Side-chain replacements in a minibinder against a bacterial DUF58 domain-containing protein

The target was a DUF58 domain-containing protein from Bacteria.

Target sequence: MAETTTPAQAPRRFIDPEILLRISNLELIARKVVEGFISGLHKSPYKGFSVEFMEYRPYIQGDDLKRIDWKLYARTDRYYIKEFEEETNANCHLLVDISNSMAYTTTKMTKLEYGFFLAAALAYFVVRQRDSVGMYFFDDKIVDRIPPKSTSGHLHTILGKLEMAQLGLKTAMGKPFHEIAESIKKRGIVIIISDLLDDPEEIVSGLKHFRFDGNDVIIFHILDPFETAYKFKDIVELEDMETGEKMILLPEAAREVYLYNLERFRSIIKKNCGLLSIDYNIITTDQPLDFALFHYLAGRSKRK

Starting binder sequence: MEIIITAERTPSGTARLQIDPDSKDDPEKALEAFIYVSIALGSGGFPRRRPRRFRVRFLDEEERR

Computed backbone of the complex, before any changes:
């Protein structure tokens, strides 16, 4: 018997102890990602930049990460703290795609699982910066919504929702970005975590809506490594079962068409994101999660 | 082996692809089949009236003769 719960309908009074252990593990993973990011700021991947500002000091673990000058990082590959007064909270809205396409993988981690770990790391980081974090789960509609708050109890609410979502949500295609944009009451940073399986024109239309409402937007386009590398070797007969029409698909020809379509899709999204000042990132499920933290901090700096 | 993929139009006008649950035993081939059907739909457009079903059959050496 499959052990499923209905997370959106179940009261918290009867939370399974195993789910509580999973929430604790998710928090530990998120903490390790964030603390590894902070600790790794001075490591070799960041060499090749130089320090040019005298008003800044090197980041020391424990410093407020929202004070890091990301322009200086881009030039120096090192983290420096601006010596400024602390600002008020930013609002971060995490839009997490839970559609069926997110559940498929050629590795041990699905796009959905990767997206949940990414969302957990971002939520942990946002709350640690004393910013407010909210979240939407969506497939072709809004499935659940958590308003933004910055308290430590709120982090566990976010993590709890992520663990409950892994236990059996339904899937559909389509992205309800217009409905989500209308639901956001306070403009902020909108972070989209999705495999973006939709018509690129419909995606762009929704992204325009977020931008017209004054939100900054960051997109994490999640792909399985197989989707980017395309290592198919099989010869396939494809039959349309309604017409009986058949075709032979050769892996070399299919690879050409697929990679062309992927690059065309990426180009359309990237071009429009550039015009809309949206930070568009392709991430495969085998990549480290800490890249997202850089993009959040950069987006937060723009809002000031 | 073969994988059956159902394609249908969503209310938003996009295509929904659903893979036969038994295909989850070989996730690489399931993803490959998903991609092949997506390519076929890209050249022929979205289903308009009712779900279209596609059979994706992976050919072995004897079938190539």
């Amino acid at each position: 018997m499959a052990e499923t719960t209905t997370p959106a309908q179940a009261p918290r009074r009867f939370i399974d102890p195993e789910i509580l252990l999973r929430i604790s593990n998710l928090e530990l993973i998120a903490r390790k990602v964030v603390e590894g990011f902070i600790s790794g700021l001075h490591k070799s991947p960041y060499k090749g930049f130089s320090v040019e500002f005298m008003e800044y000091r090197p980041y020391i673990q424990g410093d407020d990460l929202k004070r890091i000058d990301w322009k200086l990082y881009a030039r120096t590959d090192r983290y420096y703290i601006k010596e400024f007064e602390e600002e008020t909270n930013a609002n971060c809205h995490l839009l997490v795609d839970i559609s069926n396409s997110m559940a498929y993988t050629t590795t041990k981690m699905t796009k959905l699982e990767y997206g949940f770990f990414l969302a957990a790391a971002l939520a942990y980081f946002v709350v640690r910066q004393r910013d407010s974090v909210g979240m939407y789960f969506f497939d072709d509609k809004i499935v659940d919504r958590i308003p933004p708050k910055s308290t430590s109890g709120h982090l566990h609410t976010i993590l709890g929702k992520l663990e409950m979502a892994q236990l059996g949500l339904k899937t559909a295609m389509g992205k309800p970005f217009h409905e989500i944009a209308e639901s956001i009451k306070k403009r902020g940073i909108v972070i989209i975590i999705s495999d973006l399986l939709d018509d690129p024109e419909e995606i762009v239309s929704g992204l325009k809506h977020f931008r017209f409402d004054g939100n900054d937007v960051i997109i994490f386009h999640i792909l399985d490594p197989f989707e980017t590398a395309y290592k198919f070797k099989d010869i396939v007969e494809l039959e349309d079962m309604e017409t009986g029409e058949k075709m032979i698909l050769l892996p070399e020809a299919a690879r050409e068409v697929y990679l062309y379509n992927l690059e065309r899709f990426r180009s359309i999204i990237k071009k429009n994101c550039g015009l809309l000042s949206i930070d568009y990132n392709i991430i495969t499920t085998d990549q480290p999660l800490d890249f997202a933290l850089f993009h959040y901090l950069a987006g937060r700096s723009k809002r000031k | 082996m073969e994988i059956i993929i159902t394609a249908e139009r969503t209310p938003s006008g996009t295509a929904r692809l659903q893979i036969d649950p038994d295909s989850k035993d070989d996730p690489e081939k399931a993803l490959e089949a998903f991609i092949y059907v997506s390519i076929a739909l890209g050249s022929g457009g979205f289903p308009r009236r009712r779900p279209r079903r596609f059979r994706v059959r992976f050919l072995d050496e004897e079938e190539r003769r």

Every structure and binding outcome described here was computationally predicted rather than measured.

1. Together, T10->L, K24->S and E32->R were predicted to make the binder bind no differently, so the starting design remained the parent. Binder R32 turned a like-charge pairing with target D234 into a salt bridge, but binder K29 lost its own bridge to D234, possibly cancelling the benefit. Binder L10 reached target D140, while S24 lost a glancing contact with target Y104.

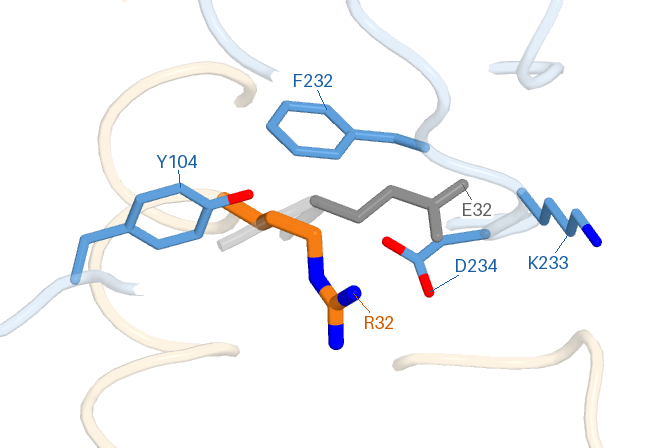
E32->R beside target Y104, F232, K233 and D234, with the old side chain gray, the new one orange and target residues blue. These views use one predicted model apiece and draw its polar contacts as dashes; the text follows the consensus of the predictions, so the two can differ.

2. For E28->D, E32->F and R53->M, the predicted binding verdict was neutral, and the parent was kept. Binder F32 lay against target Y104 and Y230 instead of F232 and D234, and binder D28 left target T106. Binder M53 preserved the hydrogen bond to target M241, a backbone interaction that needs no particular side chain.

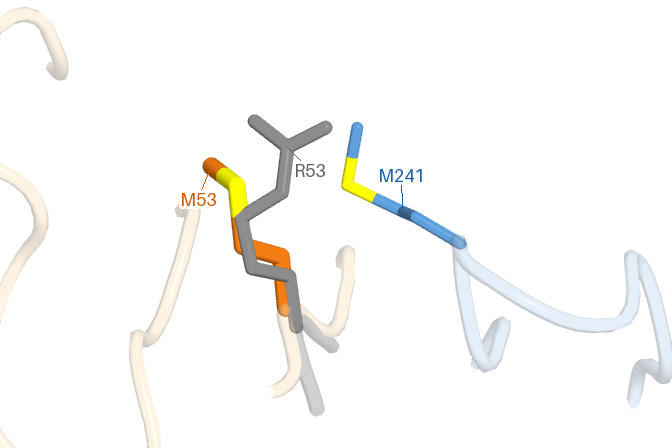
R53->M beside target M241, with the old binder superimposed on the new pose.

3. This step assessed V56->Y. The predicted verdict was a large loss, and the replacement was dropped. In the binder's third strand, V56 had rested on target V236, between two residues that paired with the target backbone. With tyrosine, the complex could not be modelled reliably, suggesting that the ring was too bulky for this strand pairing.

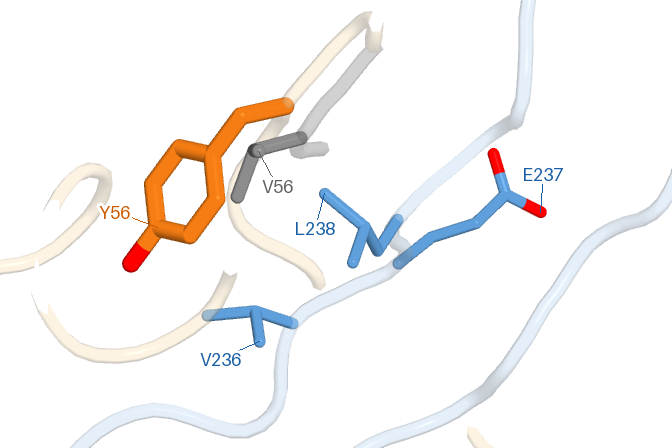
V56->Y with target V236, E237 and L238.

4. T14->L with F54->Y left predicted binding about the same, and neither was retained. In the second strand, binder L14 contacted target D199 and P200 in place of D198. Binder Y54 met target L238 and D240 just as phenylalanine had, its hydroxyl apparently adding little.

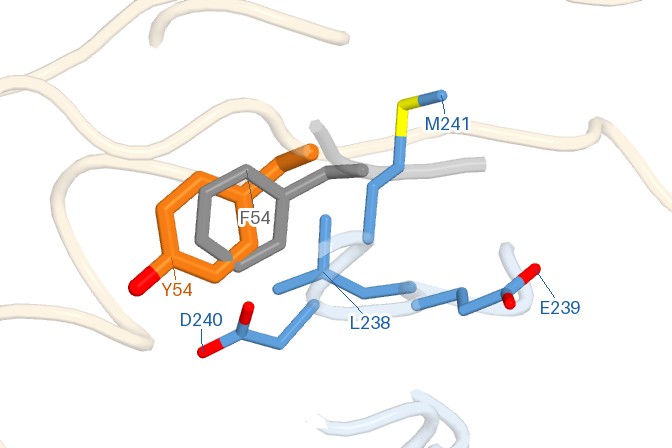
F54->Y with target L238, E239, D240 and M241.

5. For Q18->E, S38->R and G42->E, the computed verdict was favorable, and this variant became the parent. None of the old residues had a stable target contact. Binder E18, in the second strand, now lay against target N100, while R38 and E42 on the binder helix only grazed target L197 and N261, respectively. Binder L31 also gained target D224. The improvement could not be assigned to one replacement.

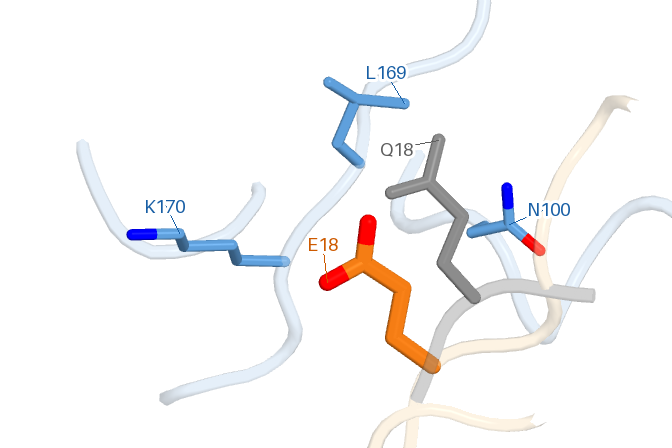
Q18->E with target N100, L169 and K170.

6. L31->Y, R48->H and R50->S were assessed together. The predicted verdict was neutral, and the parent stood. On the helix, binder Y31 hydrogen-bonded to target E227 and reached Y104, but gave up D224 and F226. In the binder loop, S50 lost the salt bridge to target E242, and H48 merely brushed target T243. These gains and losses may have balanced.

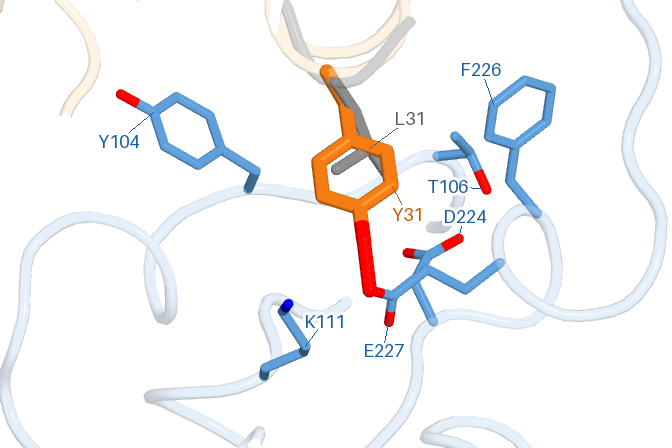
L31->Y with target Y104, D224, F226 and E227.

7. F46->Y made no appreciable difference to predicted binding and was not kept. Binder F46, a loop residue, had contacted target L238, D240, E245 and M247, whereas tyrosine only skimmed D240. Binder F54 and S12 picked up target L238 and P200, respectively, which may have compensated.

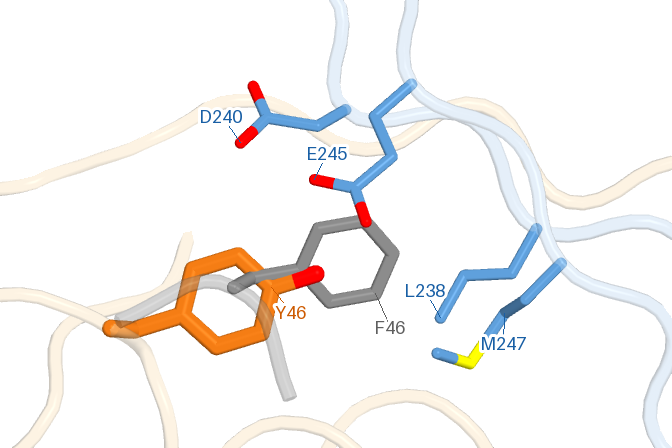
F46->Y with target L238, D240, E245 and M247.

8. For P21->H, P27->Y and I39->L, the modelled verdict was unfavorable, and the parent was retained. On the helix, binder I39 had fitted against target A254, V257 and Y258; leucine kept only V257 and added N261. Binder positions 21 and 27 had marginal contacts at most. Isoleucine's branching may suit this hydrophobic patch better, although that replacement was not tested alone.

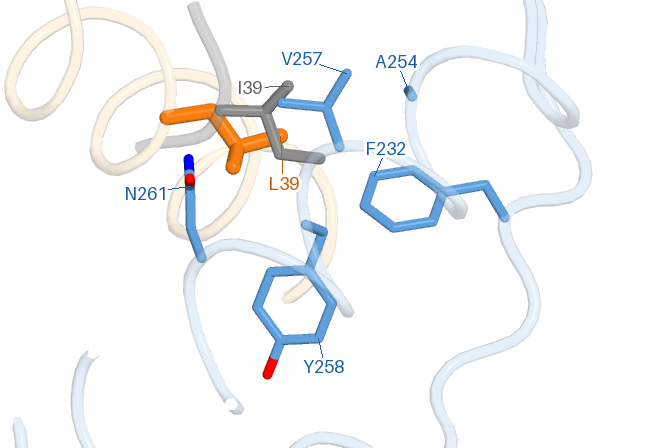
I39->L with target F232, A254, V257, Y258 and N261.

9. This step paired T10->R with D20->I. The predicted verdict was a loss, and both were discarded. In the first strand, binder R10 traded threonine's hydrogen bond to target D199 for a salt bridge with target D140. Binder S12 and R16 also lost their polar links to target D199 and D198. Loosening this network may explain the result, but binder position 20 could have contributed despite having no stable target contact.

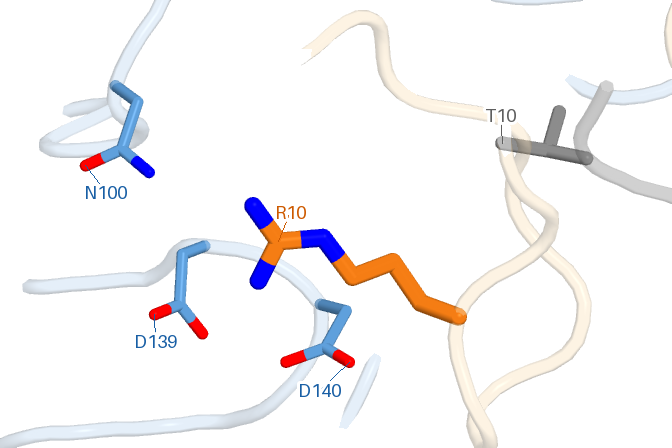
T10->R with target N100, D139 and D140, the old binder superimposed on the new pose.

10. With I19->V and R48->A, the binder was expected to bind no differently, and the parent was unchanged. Binder V19, in the second strand, still rested on target Y104, although its backbone hydrogen bond to target N100 was absent. Binder position 48 had no lasting contact in either form.

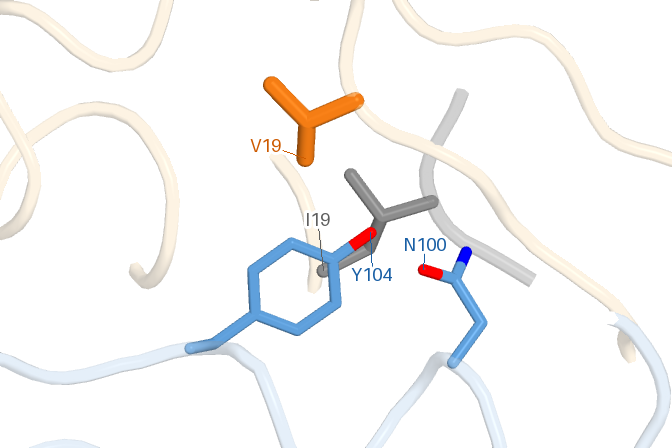
I19->V with target N100 and Y104.

11. For R64->N, the predicted verdict was neutral, and arginine was kept. Near the binder's C terminus, R64 had lain against target I235. Asparagine lost that contact, which therefore seemed to contribute little.

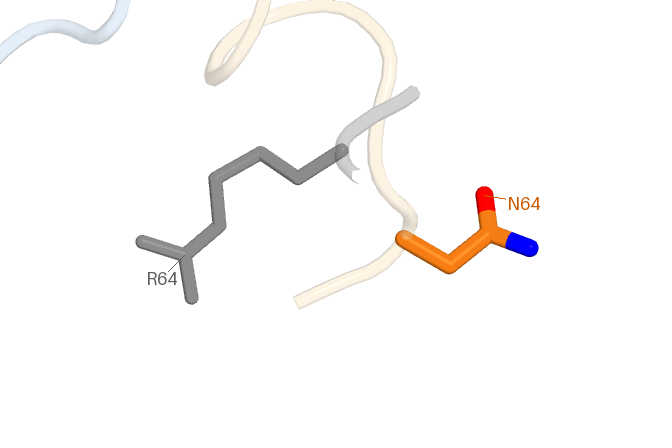
R64->N, with the old binder superimposed on the new pose and no target residue near enough to draw.

12. I35->H was assessed alone. The predicted verdict was a gain, and the variant became the parent. On the helix, binder I35 had contacted target F226, E227, F232 and Y258. Histidine exchanged F226 for Y230 and hydrogen-bonded to E227. Its ring probably suited the site because it could lie among aromatic residues while also satisfying a carboxylate, which isoleucine cannot do. Binder E28 and E32 also formed polar links to target K233.

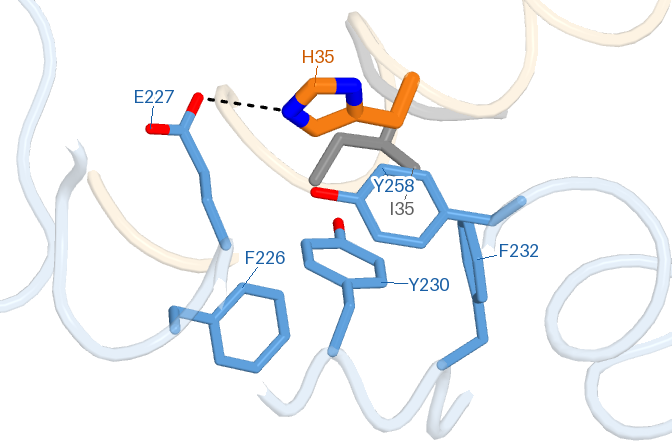
I35->H with target F226, E227, Y230, F232 and Y258.

13. I19->V with K24->A was predicted to make the binder bind better, and both were carried forward. Binder V19 kept target Y104 and gained a backbone hydrogen bond to N100. In the binder loop, A24 settled against target Y104, where lysine had made no stable contact, and binder E28 formed a backbone hydrogen bond with target T105. Since I19->V was part of the neutral step 10, alanine may have mattered more, but that step had a different parent and partner replacement.

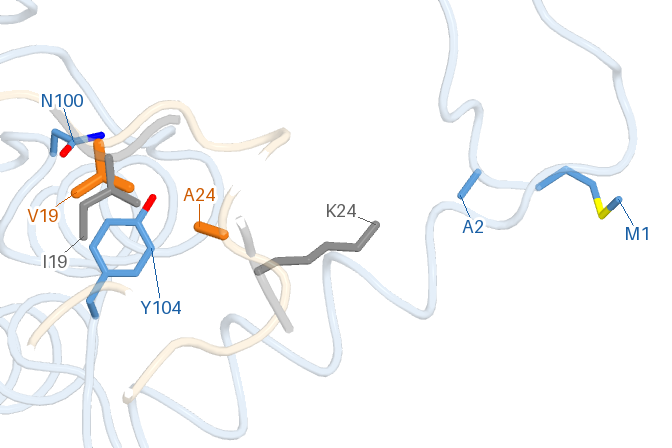
I19->V and K24->A with target M1, A2, N100 and Y104.

14. For T14->Y, the computed verdict was neutral, and the parent stood. Binder Y14 kept target D198 and D199, added L197 and P200, and hydrogen-bonded to the D198 backbone. Meanwhile, binder R16 lost target A172 and binder H35 lost target L197, so the larger ring may simply have redistributed contacts.

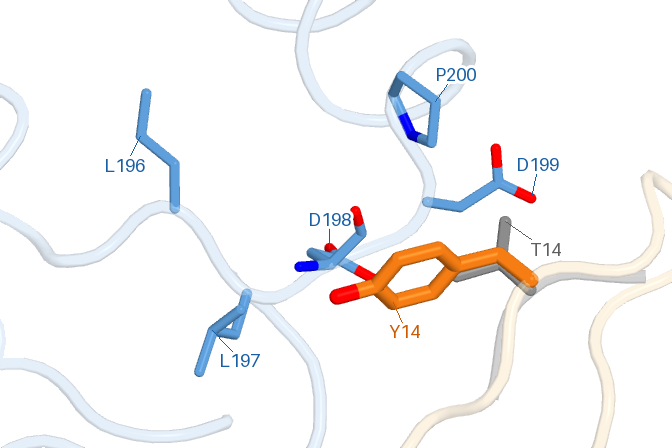
T14->Y with target L196, L197, D198, D199 and P200.

15. This step combined P27->W and H35->Y. The predicted verdict was a loss, and neither was kept. Binder Y35 preserved the hydrogen bond to target E227 and the contact with Y258, but shifted from L197 toward Y230 and F232. Binder W27, like proline, only grazed the target, and binder T14, R16 and E18 each lost a contact. Either larger residue could have disturbed the fit.

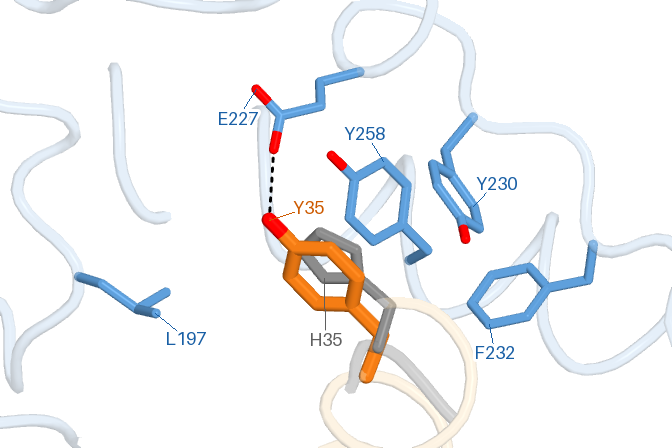
H35->Y with target L197, E227, Y230, F232 and Y258.

16. T14->V, P27->R and F34->R were predicted to make the binder bind far worse and were discarded. Binder V14 shifted from target D198 toward P200, while binder R27 stayed peripheral. Binder R34 met target S101 and L197 as phenylalanine had, so these contacts did not explain the size of the loss. A charge beside hydrophobic L197 may have been costly, as may removing the proline next to binder E28, which lost its backbone bond to target T105.

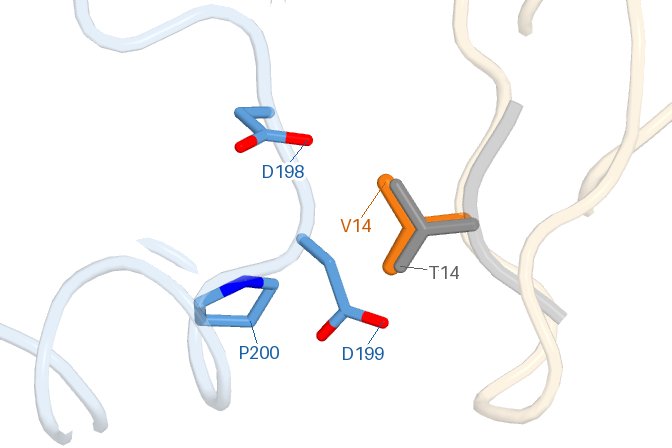
T14->V with target D198, D199 and P200.

17. For E42->I, the predicted verdict was unfavorable, and glutamate was retained. Binder I42 pressed against target N261, which glutamate had only brushed. Farther away, binder S12, T14 and R16 lost some contacts, and the latter two gained others. The contacts offered no clear explanation, though this probably exposed helix position may prefer a polar residue.

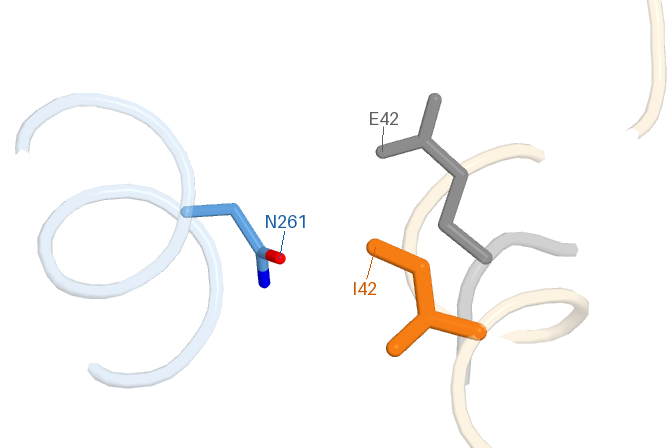
E42->I beside target N261.

The best design overall came from step 13 and carried Q18->E, I19->V, K24->A, I35->H, S38->R and G42->E. It was predicted to bind far better than the starting design, and its interface was modelled with confidence.

Final binder sequence: MEIIITAERTPSGTARLEVDPDSADDPEKALEAFHYVRIALESGGFPRRRPRRFRVRFLDEEERR

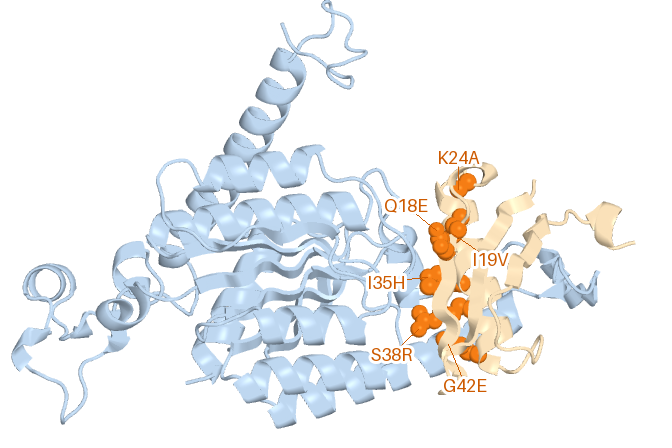
The whole final complex, with the target pale blue, the binder pale orange and side chains that differ from the start as orange spheres.

Overall, the predictions favored a binder whose third strand paired, through the backbone at positions 53, 55, 57 and 59, with target M241, E239, E237 and I235. Binder R52, R55 and R57 matched the acidic residues along this edge. Binder position 56 favored compact valine over tyrosine, whereas positions 46, 53, 54 and 64 tolerated the replacements tried.

On the binder helix, the favored design placed histidine at 35 against target E227 and its aromatic neighbors, hydrophobic F34 on target L197, Y36 against target V236 and L249, and branched I39 on target A254, V257 and Y258. Glutamate was preferred to isoleucine at binder position 42. Elsewhere, the binder's small nonpolar V19 and A24 met target Y104, and its polar S12 and R16 engaged target D199 and D198.

The predictions argued most directly against V56->Y and E42->I. They also suggested caution with T10->R, D20->I, F34->R, H35->Y, I39->L and replacing binder P27, although each was seen only in combination. Additional contacts at one position did not reliably improve predicted binding.